# Side chains at a minibinder interface

The target, a ZZ-type domain-containing protein from Drosophilinae: MESDKSEAQCHMGFTCNGCQRRNFPGRRFHCLACFEEFNLCNGCYALDVTTEDHKFDHAMHCILTPASMALFYTKDELRRGKLPVLIRCPYCKINNFNLEEFEQHLKELHPDADPGLLTCYKMNA

The starting design, a 78-residue minibinder: MKNLSPEEKEKLLEKLEKKTFDKMVSKLKKKIKEDPGEIKAEDIIFEQIEFYLNYKLHESLKKKIGKTLKELLELLAQ

Backbone model:
């Protein structure tokens, strides 16, 4: 595993603020709302880990490892542009929305959601 | 729209989960076909595990994940 596993399969230099695992694999959820740098691994995000400052419904970017980005995107896509925004709904946990899809999802299924959530994503687009 | 029953909401959520899964699988199949030398079986397995970590998954999607993993690994082995 380690000899064949490149650093590209892990979020090198990042620590999960929920479980304290360093250089963790899987998806990384970076909070857009917390004042301090705040990241959760996929497991802690799925369990709705919170702190005094981080709430389950904070806007978060879902960031893939370099290996996962290489799996799903061409070299040209990775080289040219901003990677697509990946959003996991904090209420129902459905993955991989882009912003347009997430806005429609909130209108249809979560009409009581805080309008600030969508605004936060739009400001960080 | 505003007055979805719990049953209607659950069915819509299942549909959205399936659509999201199908979109990712489609990208992966395209990548395997176009650039197979860059794809490892362990990366495919790891991405399928990501869907099992969502404890709200419907039972039909969980079965589909297992079947799709087998299909992807067979495609990669060609």
């Amino acid at each position: 595993m380690e000899s064949d596993k490149s650093e590209a399969q892990c979020h090198m230099g990042f620590t999960c603020n929920g479980c304290q695992r360093r250089n963790f694999p899987g998806r990384r959820f970076h909070c857009l709302a917390c004042f301090e740098e705040f990241n959760l691994c996929n497991g802690c995000y799925a369990l709705d880990v919170t702190t005094e400052d981080h709430k389950f419904d904070h806007a978060m970017h879902c960031i893939l490892t370099p290996a996962s980005m290489a799996l799903f995107y061409t070299k040209d896509e990775l080289r040219r542009g901003k990677l697509p925004v990946l959003i996991r709904c904090p209420y129902c946990k459905i993955n991989n929305f882009n912003l347009e899809e997430f806005e429609q999802h909130l209108k249809e299924l979560h009409p009581d959601a805080d309008p600030g959530l969508l605004t936060c994503y739009k400001m960080n687009a | 729209m505003k007055n979805l029953s719990p049953e209607e909401k659950e069915k819509l959520l299942e549909k959205l989960e399936k659509k999201t899964f199908d979109k990712m699988v489609s990208k992966l199949k395209k990548k395997i076909k176009e650039d197979p030398g860059e794809i490892k079986a362990e990366d495919i397995i790891f991405e399928q595990i990501e869907f099992y970590l969502n404890y709200k998954l419907h039972e039909s999607l969980k079965k589909k994940i297992g079947k799709t993993l087998k299909e992807l690994l067979e495609l990669l082995a060609q």

Binder helix 1 runs from target L109, C92 and I94, past target E101, to target L71 and F72. Helix 2 shares that last pair and also reaches target Q9, G26, R27 and N42. Residues belong to the binder unless marked as the target's.

All structures and outcomes here are computed predictions, not laboratory measurements. Each mutant is built on and compared with the current lead, initially the starting design.

## Around target G26, L71 and F72

Q: F46V: keep or toss, binding-wise?

A: Toss; predicted binding worsens. F46, on helix 2, rests against target G26, and the mutant has no reliable placement. Glycine leaves the backbone exposed, and valine is probably too short to cover it.

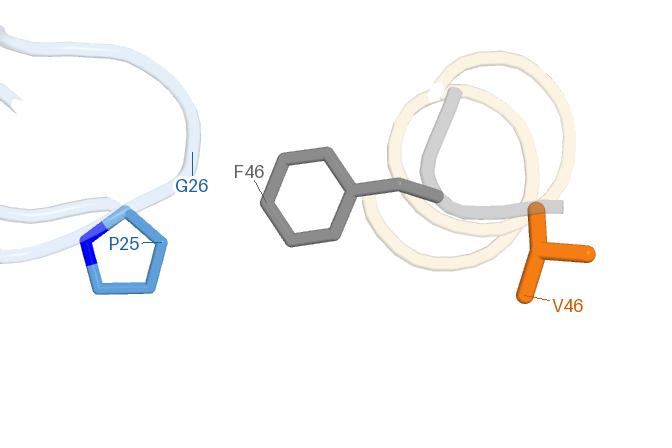
F46V beside target P25 and G26, with the old side chain gray, the new one orange and target residues blue. These views use one predicted model apiece and draw its polar contacts as dashes; the text follows the consensus of the predictions, so the two can differ.

Q: What happens to binding with K31E/N54L?

A: Predicted binding decreases. K31, on helix 1, hydrogen-bonds to the backbone of target A70 and Y73 and lies against target L71. N54, on helix 2, only grazes target R88 and K93. The mutant's position is uncertain, and either substitution could be responsible.

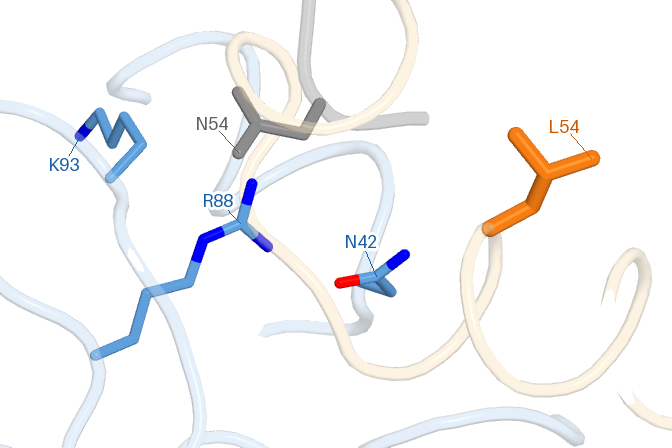
N54L overlaid on the lead's pose, near target N42, R88 and K93.

Q: Would K27E/I39V bind less well than the current lead?

A: Yes, it is predicted to bind less well. K27, on helix 1, brushes target F72 and Y73, while loop residue I39 leans on target L71. No dependable complex emerges, and this mutant cannot separate the charge reversal from the trimmed side chain.

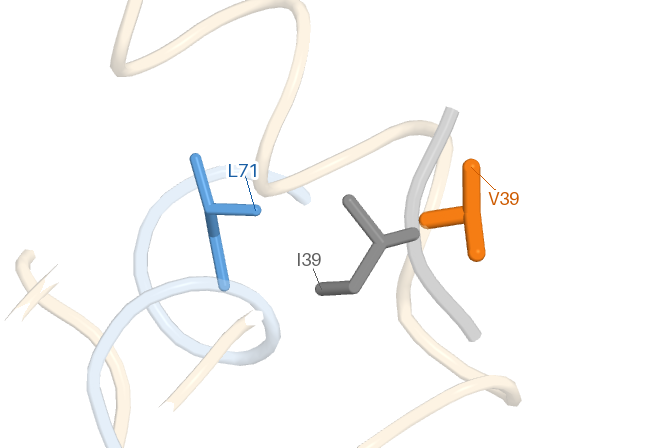
I39V overlaid on the lead's pose, beside target L71.

Q: Is L28H positive, negative or null for affinity?

A: Negative, by prediction. L28, on helix 1, makes a hydrophobic contact with target L71. The mutant finds no clear docking position, plausibly because a polar ring suits that greasy neighbor poorly.

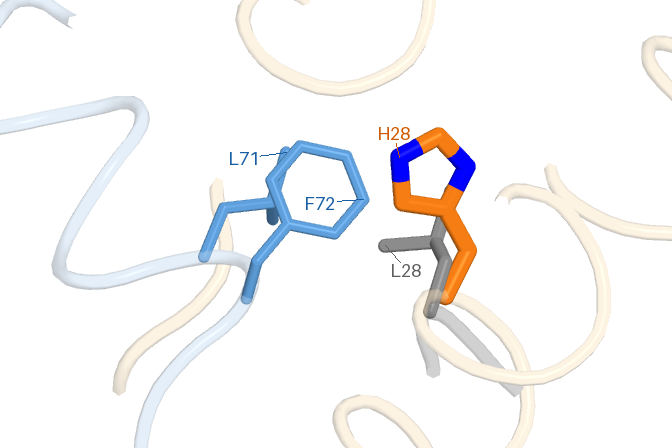
L28H overlaid on the lead's pose, beside target L71 and F72.

Q: K9I/E50R: keep or toss?

A: Toss; modelled binding worsens. K9, early in helix 1, skims target L109. E50, on helix 2, touches target G26 and hydrogen-bonds to target N42. The new contacts are unresolved, but arginine may lose that bond and repel target R27. Neither substitution is tested alone.

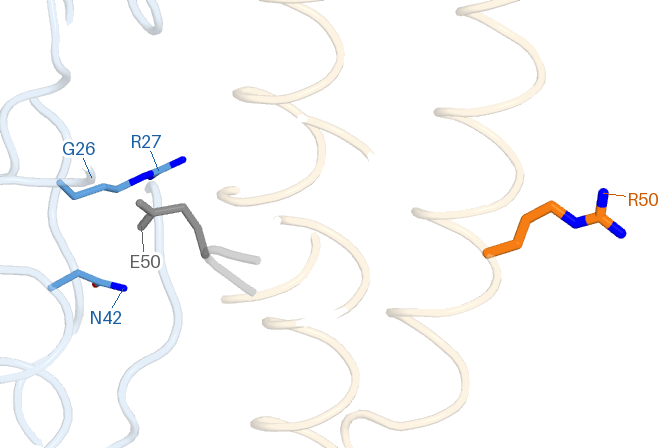
E50R overlaid on the lead's pose, near target G26, R27 and N42.

Q: If E42S/F46E is introduced, what happens to binding?

A: It is expected to decrease. E42, on helix 2, hardly reaches target Q9, whereas F46 covers target G26. The mutant cannot be placed reliably. Losing the ring would fit the F46V result, although E42S may contribute.

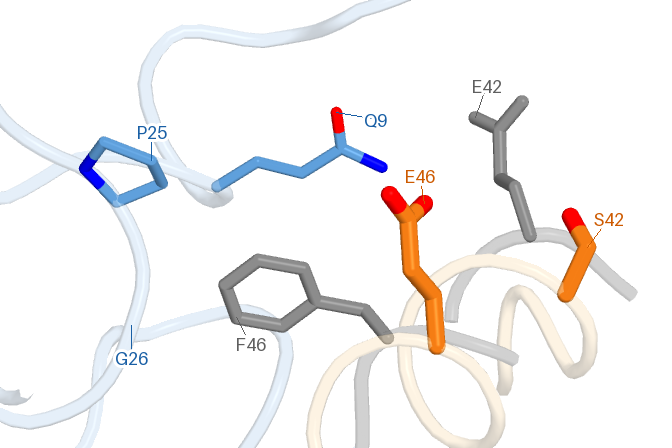
E42S/F46E overlaid on the lead's pose, near target Q9, P25 and G26.

Q: Would K27E alone bind less well than the current lead?

A: Yes, less well in the prediction, with no settled complex. K27E thus suffices for a loss without I39V. Lysine's faint contacts with target F72 and Y73 hardly explain this, though a positive charge may suit those aromatic rings better than a negative one.

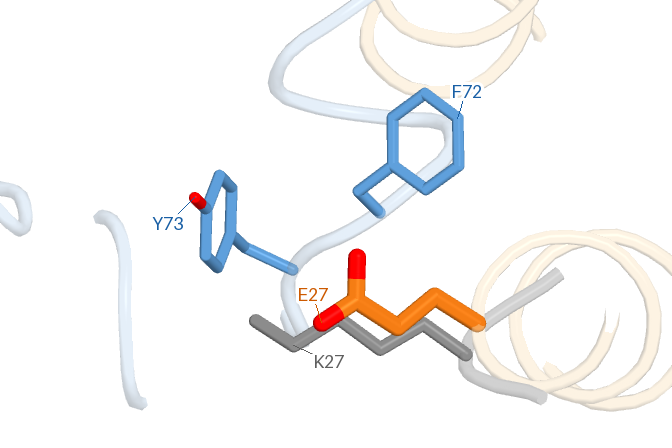
K27E overlaid on the lead's pose, beside target F72 and Y73.

## Target E101, Q9 and the backbone near Y73

Q: How does K23E/F46L rate for affinity: positive, negative or null?

A: Negative, as computed. K23, on helix 1, forms a salt bridge with target E101, which glutamate would probably repel. Leucine keeps position 46 hydrophobic but offers target G26 no flat face. The mutant's arrangement is unclear, and both changes may matter.

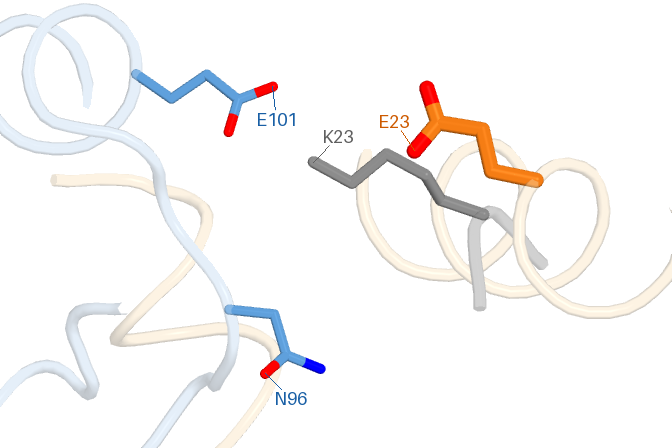
K23E overlaid on the lead's pose, near target N96 and E101.

Q: E42I/D43W: keep or toss?

A: Toss; predicted binding worsens. D43, on helix 2, hydrogen-bonds to target Q9 and touches target L71. Replacing two neighboring acids with hydrophobic residues yields no trustworthy complex, perhaps through crowding or lost polar contacts.

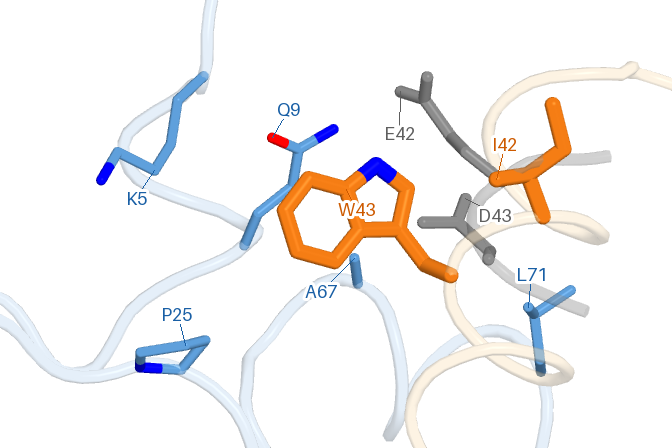
E42I/D43W with target K5, Q9, P25, A67 and L71.

Q: What does T20I/K23E do to binding?

A: Modelled binding decreases. T20, on helix 1, sits lightly against target I94, N95 and N96. Isoleucine removes its hydroxyl, and K23E again reverses the charge facing target E101. Repulsion is a reasonable suspect, but K23E is never isolated and the new contacts are uncertain.

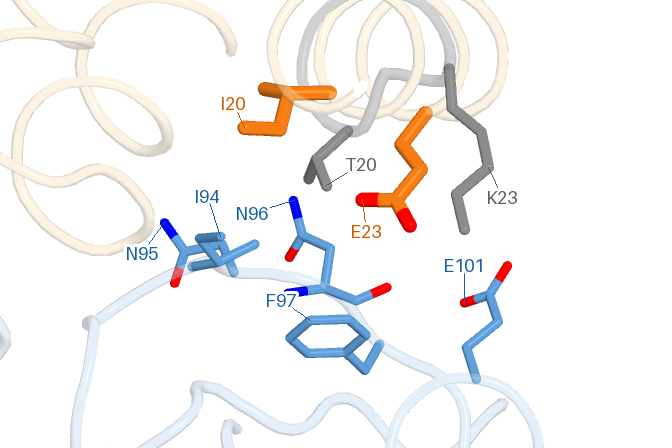
T20I/K23E overlaid on the lead's pose, near target I94, N95, N96 and E101.

Q: Would K31E alone bind less well than the current lead?

A: Yes, its predicted binding is weaker, even without N54L. Lysine can donate hydrogen bonds to the backbone carbonyls of target A70 and Y73. Glutamate cannot, which likely explains why no convincing complex forms.

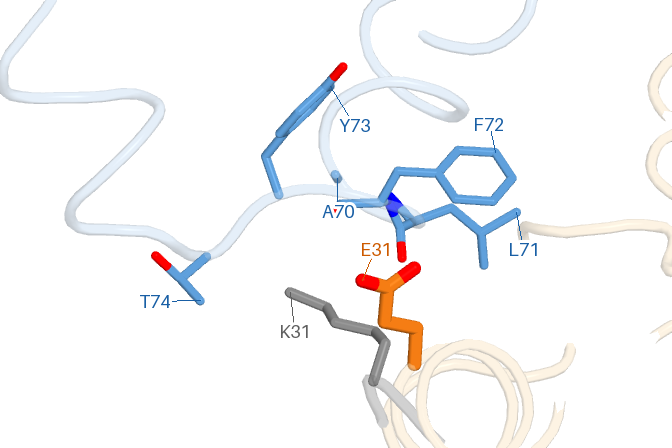
K31E overlaid on the lead's pose, beside target A70 through T74.

Q: Is L12W/K31L positive, negative or null for affinity?

A: Negative, by prediction, with no secure placement. Leucine at 31 could still touch target L71 but cannot make lysine's hydrogen bonds. On the same helix, L12 nestles against target L109, where tryptophan may be too bulky.

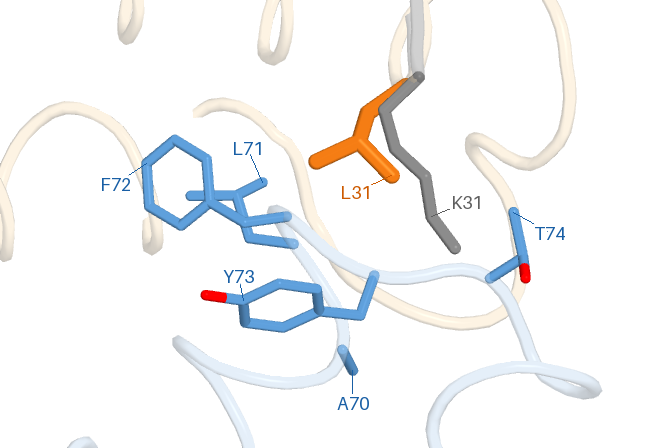
K31L overlaid on the lead's pose, beside target A70 through T74.

## Along helix 1, from target L109 to T74

Q: K9R/E17R: keep or toss?

A: Keep; predicted binding improves greatly, and this becomes the current lead. Where K9 only skims target L109, R9 hydrogen-bonds to its backbone, plausibly through arginine's longer reach. R17 lies against target I94, as E17 does. Farther along helix 1, K30 gains a salt bridge with target E77, and both K30 and E34 now meet target T74. The credit belongs to the pair.

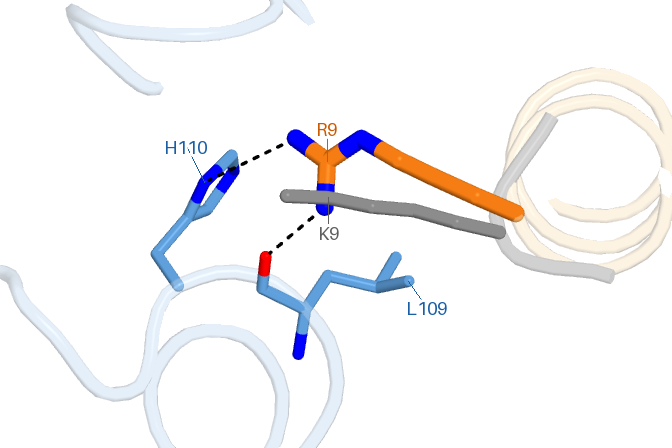
K9R beside target L109 and H110.

Q: What happens to binding with M24Q/F51V?

A: Predicted binding decreases sharply. M24, on helix 1, presses against target F72, while F51, on helix 2, only brushes target N95. The mutant has no clear bound arrangement. A polar amide against the target's ring is a plausible cause, though shrinking F51 could also disturb the binder's fold.

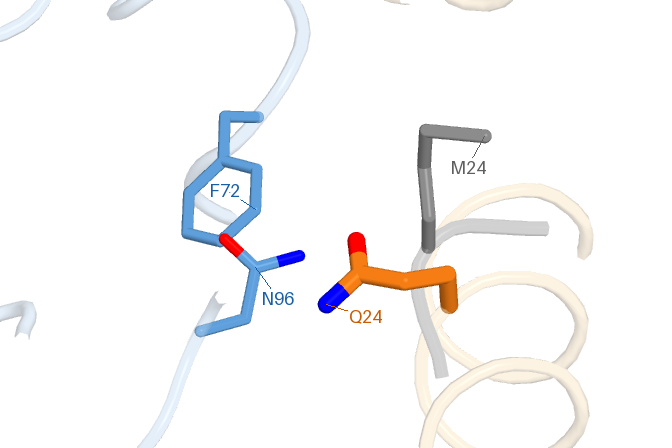
M24Q beside target F72 and N96.

Q: Would E34K/K62L bind less well than the current lead?

A: No, it is predicted to bind about as well, and the lead is unchanged. Residue 34 touches target T74 with either charge, and residue 62, on helix 3, has no lasting target contact in either form. Added packing of R9 against target L109 and K31 against target Y73 brings no evident benefit.

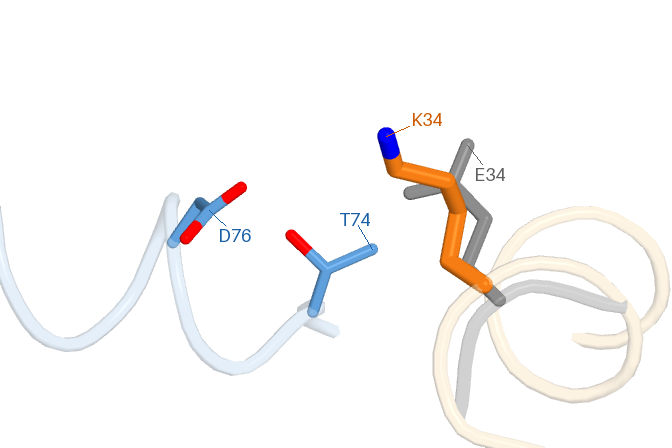
E34K near target T74 and D76.

Q: How does L13V/K31W rate for affinity: positive, negative or null?

A: Strongly negative, as computed. L13, on helix 1, fits against target C92 and L109, which valine may not span. Tryptophan at 31 is unlikely to reproduce lysine's bonds to the target backbone. The complex is poorly defined, and the blame cannot be divided.

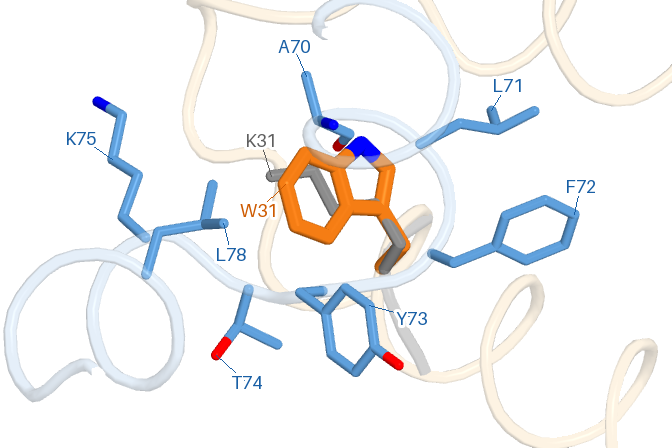
K31W overlaid on the lead's pose, near target A70 through K75 and L78.

Q: L28I/I39V: keep or toss?

A: Keep; predicted binding improves, and both substitutions join the current lead. I28 retains the contacts that L28 by now makes with target L71 and F72, staying hydrophobic where histidine does not. V39 draws back from target L71, and D43 stops touching it. Relieved crowding is possible, but the contacts do not establish why the pair helps.

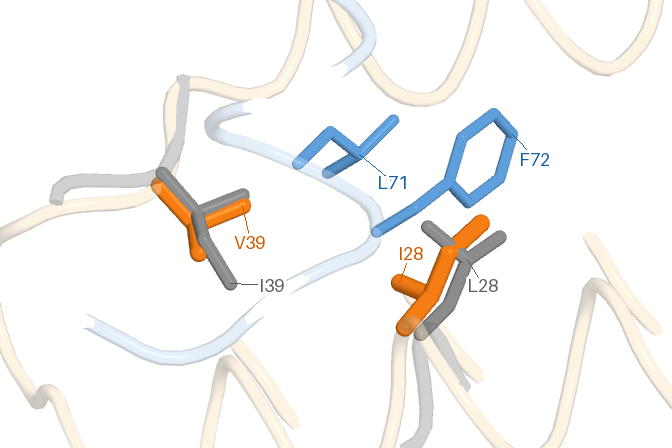
L28I/I39V beside target L71 and F72.

Q: If K18E is introduced, what happens to binding?

A: Predicted binding increases, and K18E is carried forward. Neither side chain at this helix 1 position steadily touches the target, although nearby T20 now settles against target N95. The effect is presumably indirect, perhaps through the charge balance of a lysine-rich helix.

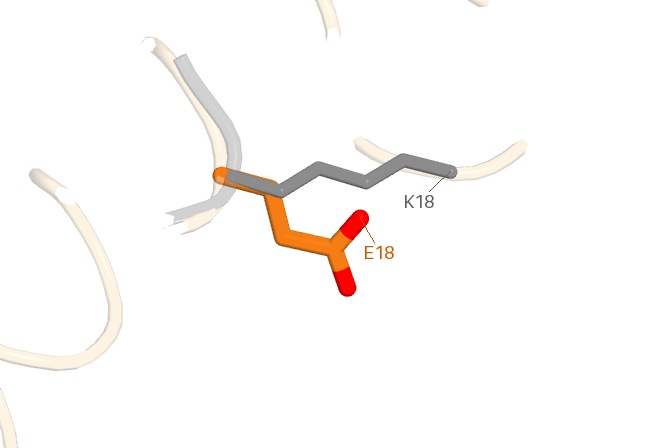
K18E, with no target residue close enough to draw.

## The whole interface

The best design carries K9R/E17R/K18E/L28I/I39V and is predicted to bind far better than the start: MKNLSPEEREKLLEKLREKTFDKMVSKIKKKIKEDPGEVKAEDIIFEQIEFYLNYKLHESLKKKIGKTLKELLELLAQ

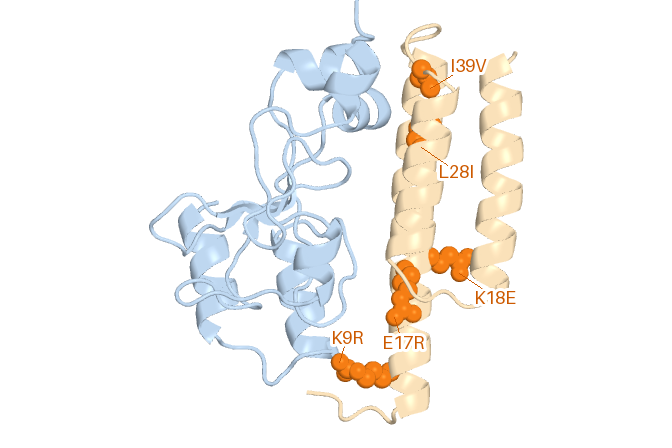
The final complex, with the target pale blue, the binder pale orange and side chains that differ from the start as orange spheres.

The predictions favor hydrophobic side chains on two patches: L12, L13 and L16 against target C92, I94 and L109, and M24 and I28 against target L71 and F72, with valine accepted at nearby 39. Phenylalanine at 46 is preferred over target G26.

Around these patches, they favor long, positive side chains. R9, introduced together with R17, bonds to the backbone of target L109, and K31 to that of target A70 and Y73. K23 and K30 pair with target E101 and E77, and K27 lies against target F72. Helix 2 supplies acids: E42 for target K5, E47 for target R27 and S68, and E50 for target N42.

The clearest things to avoid are glutamate at 27 or 31, histidine at 28 and valine at 46. Paired substitutions also argue, less directly, against reversing the charge at 23 or 50, making 24 polar, or placing hydrophobic residues at 31 or 43.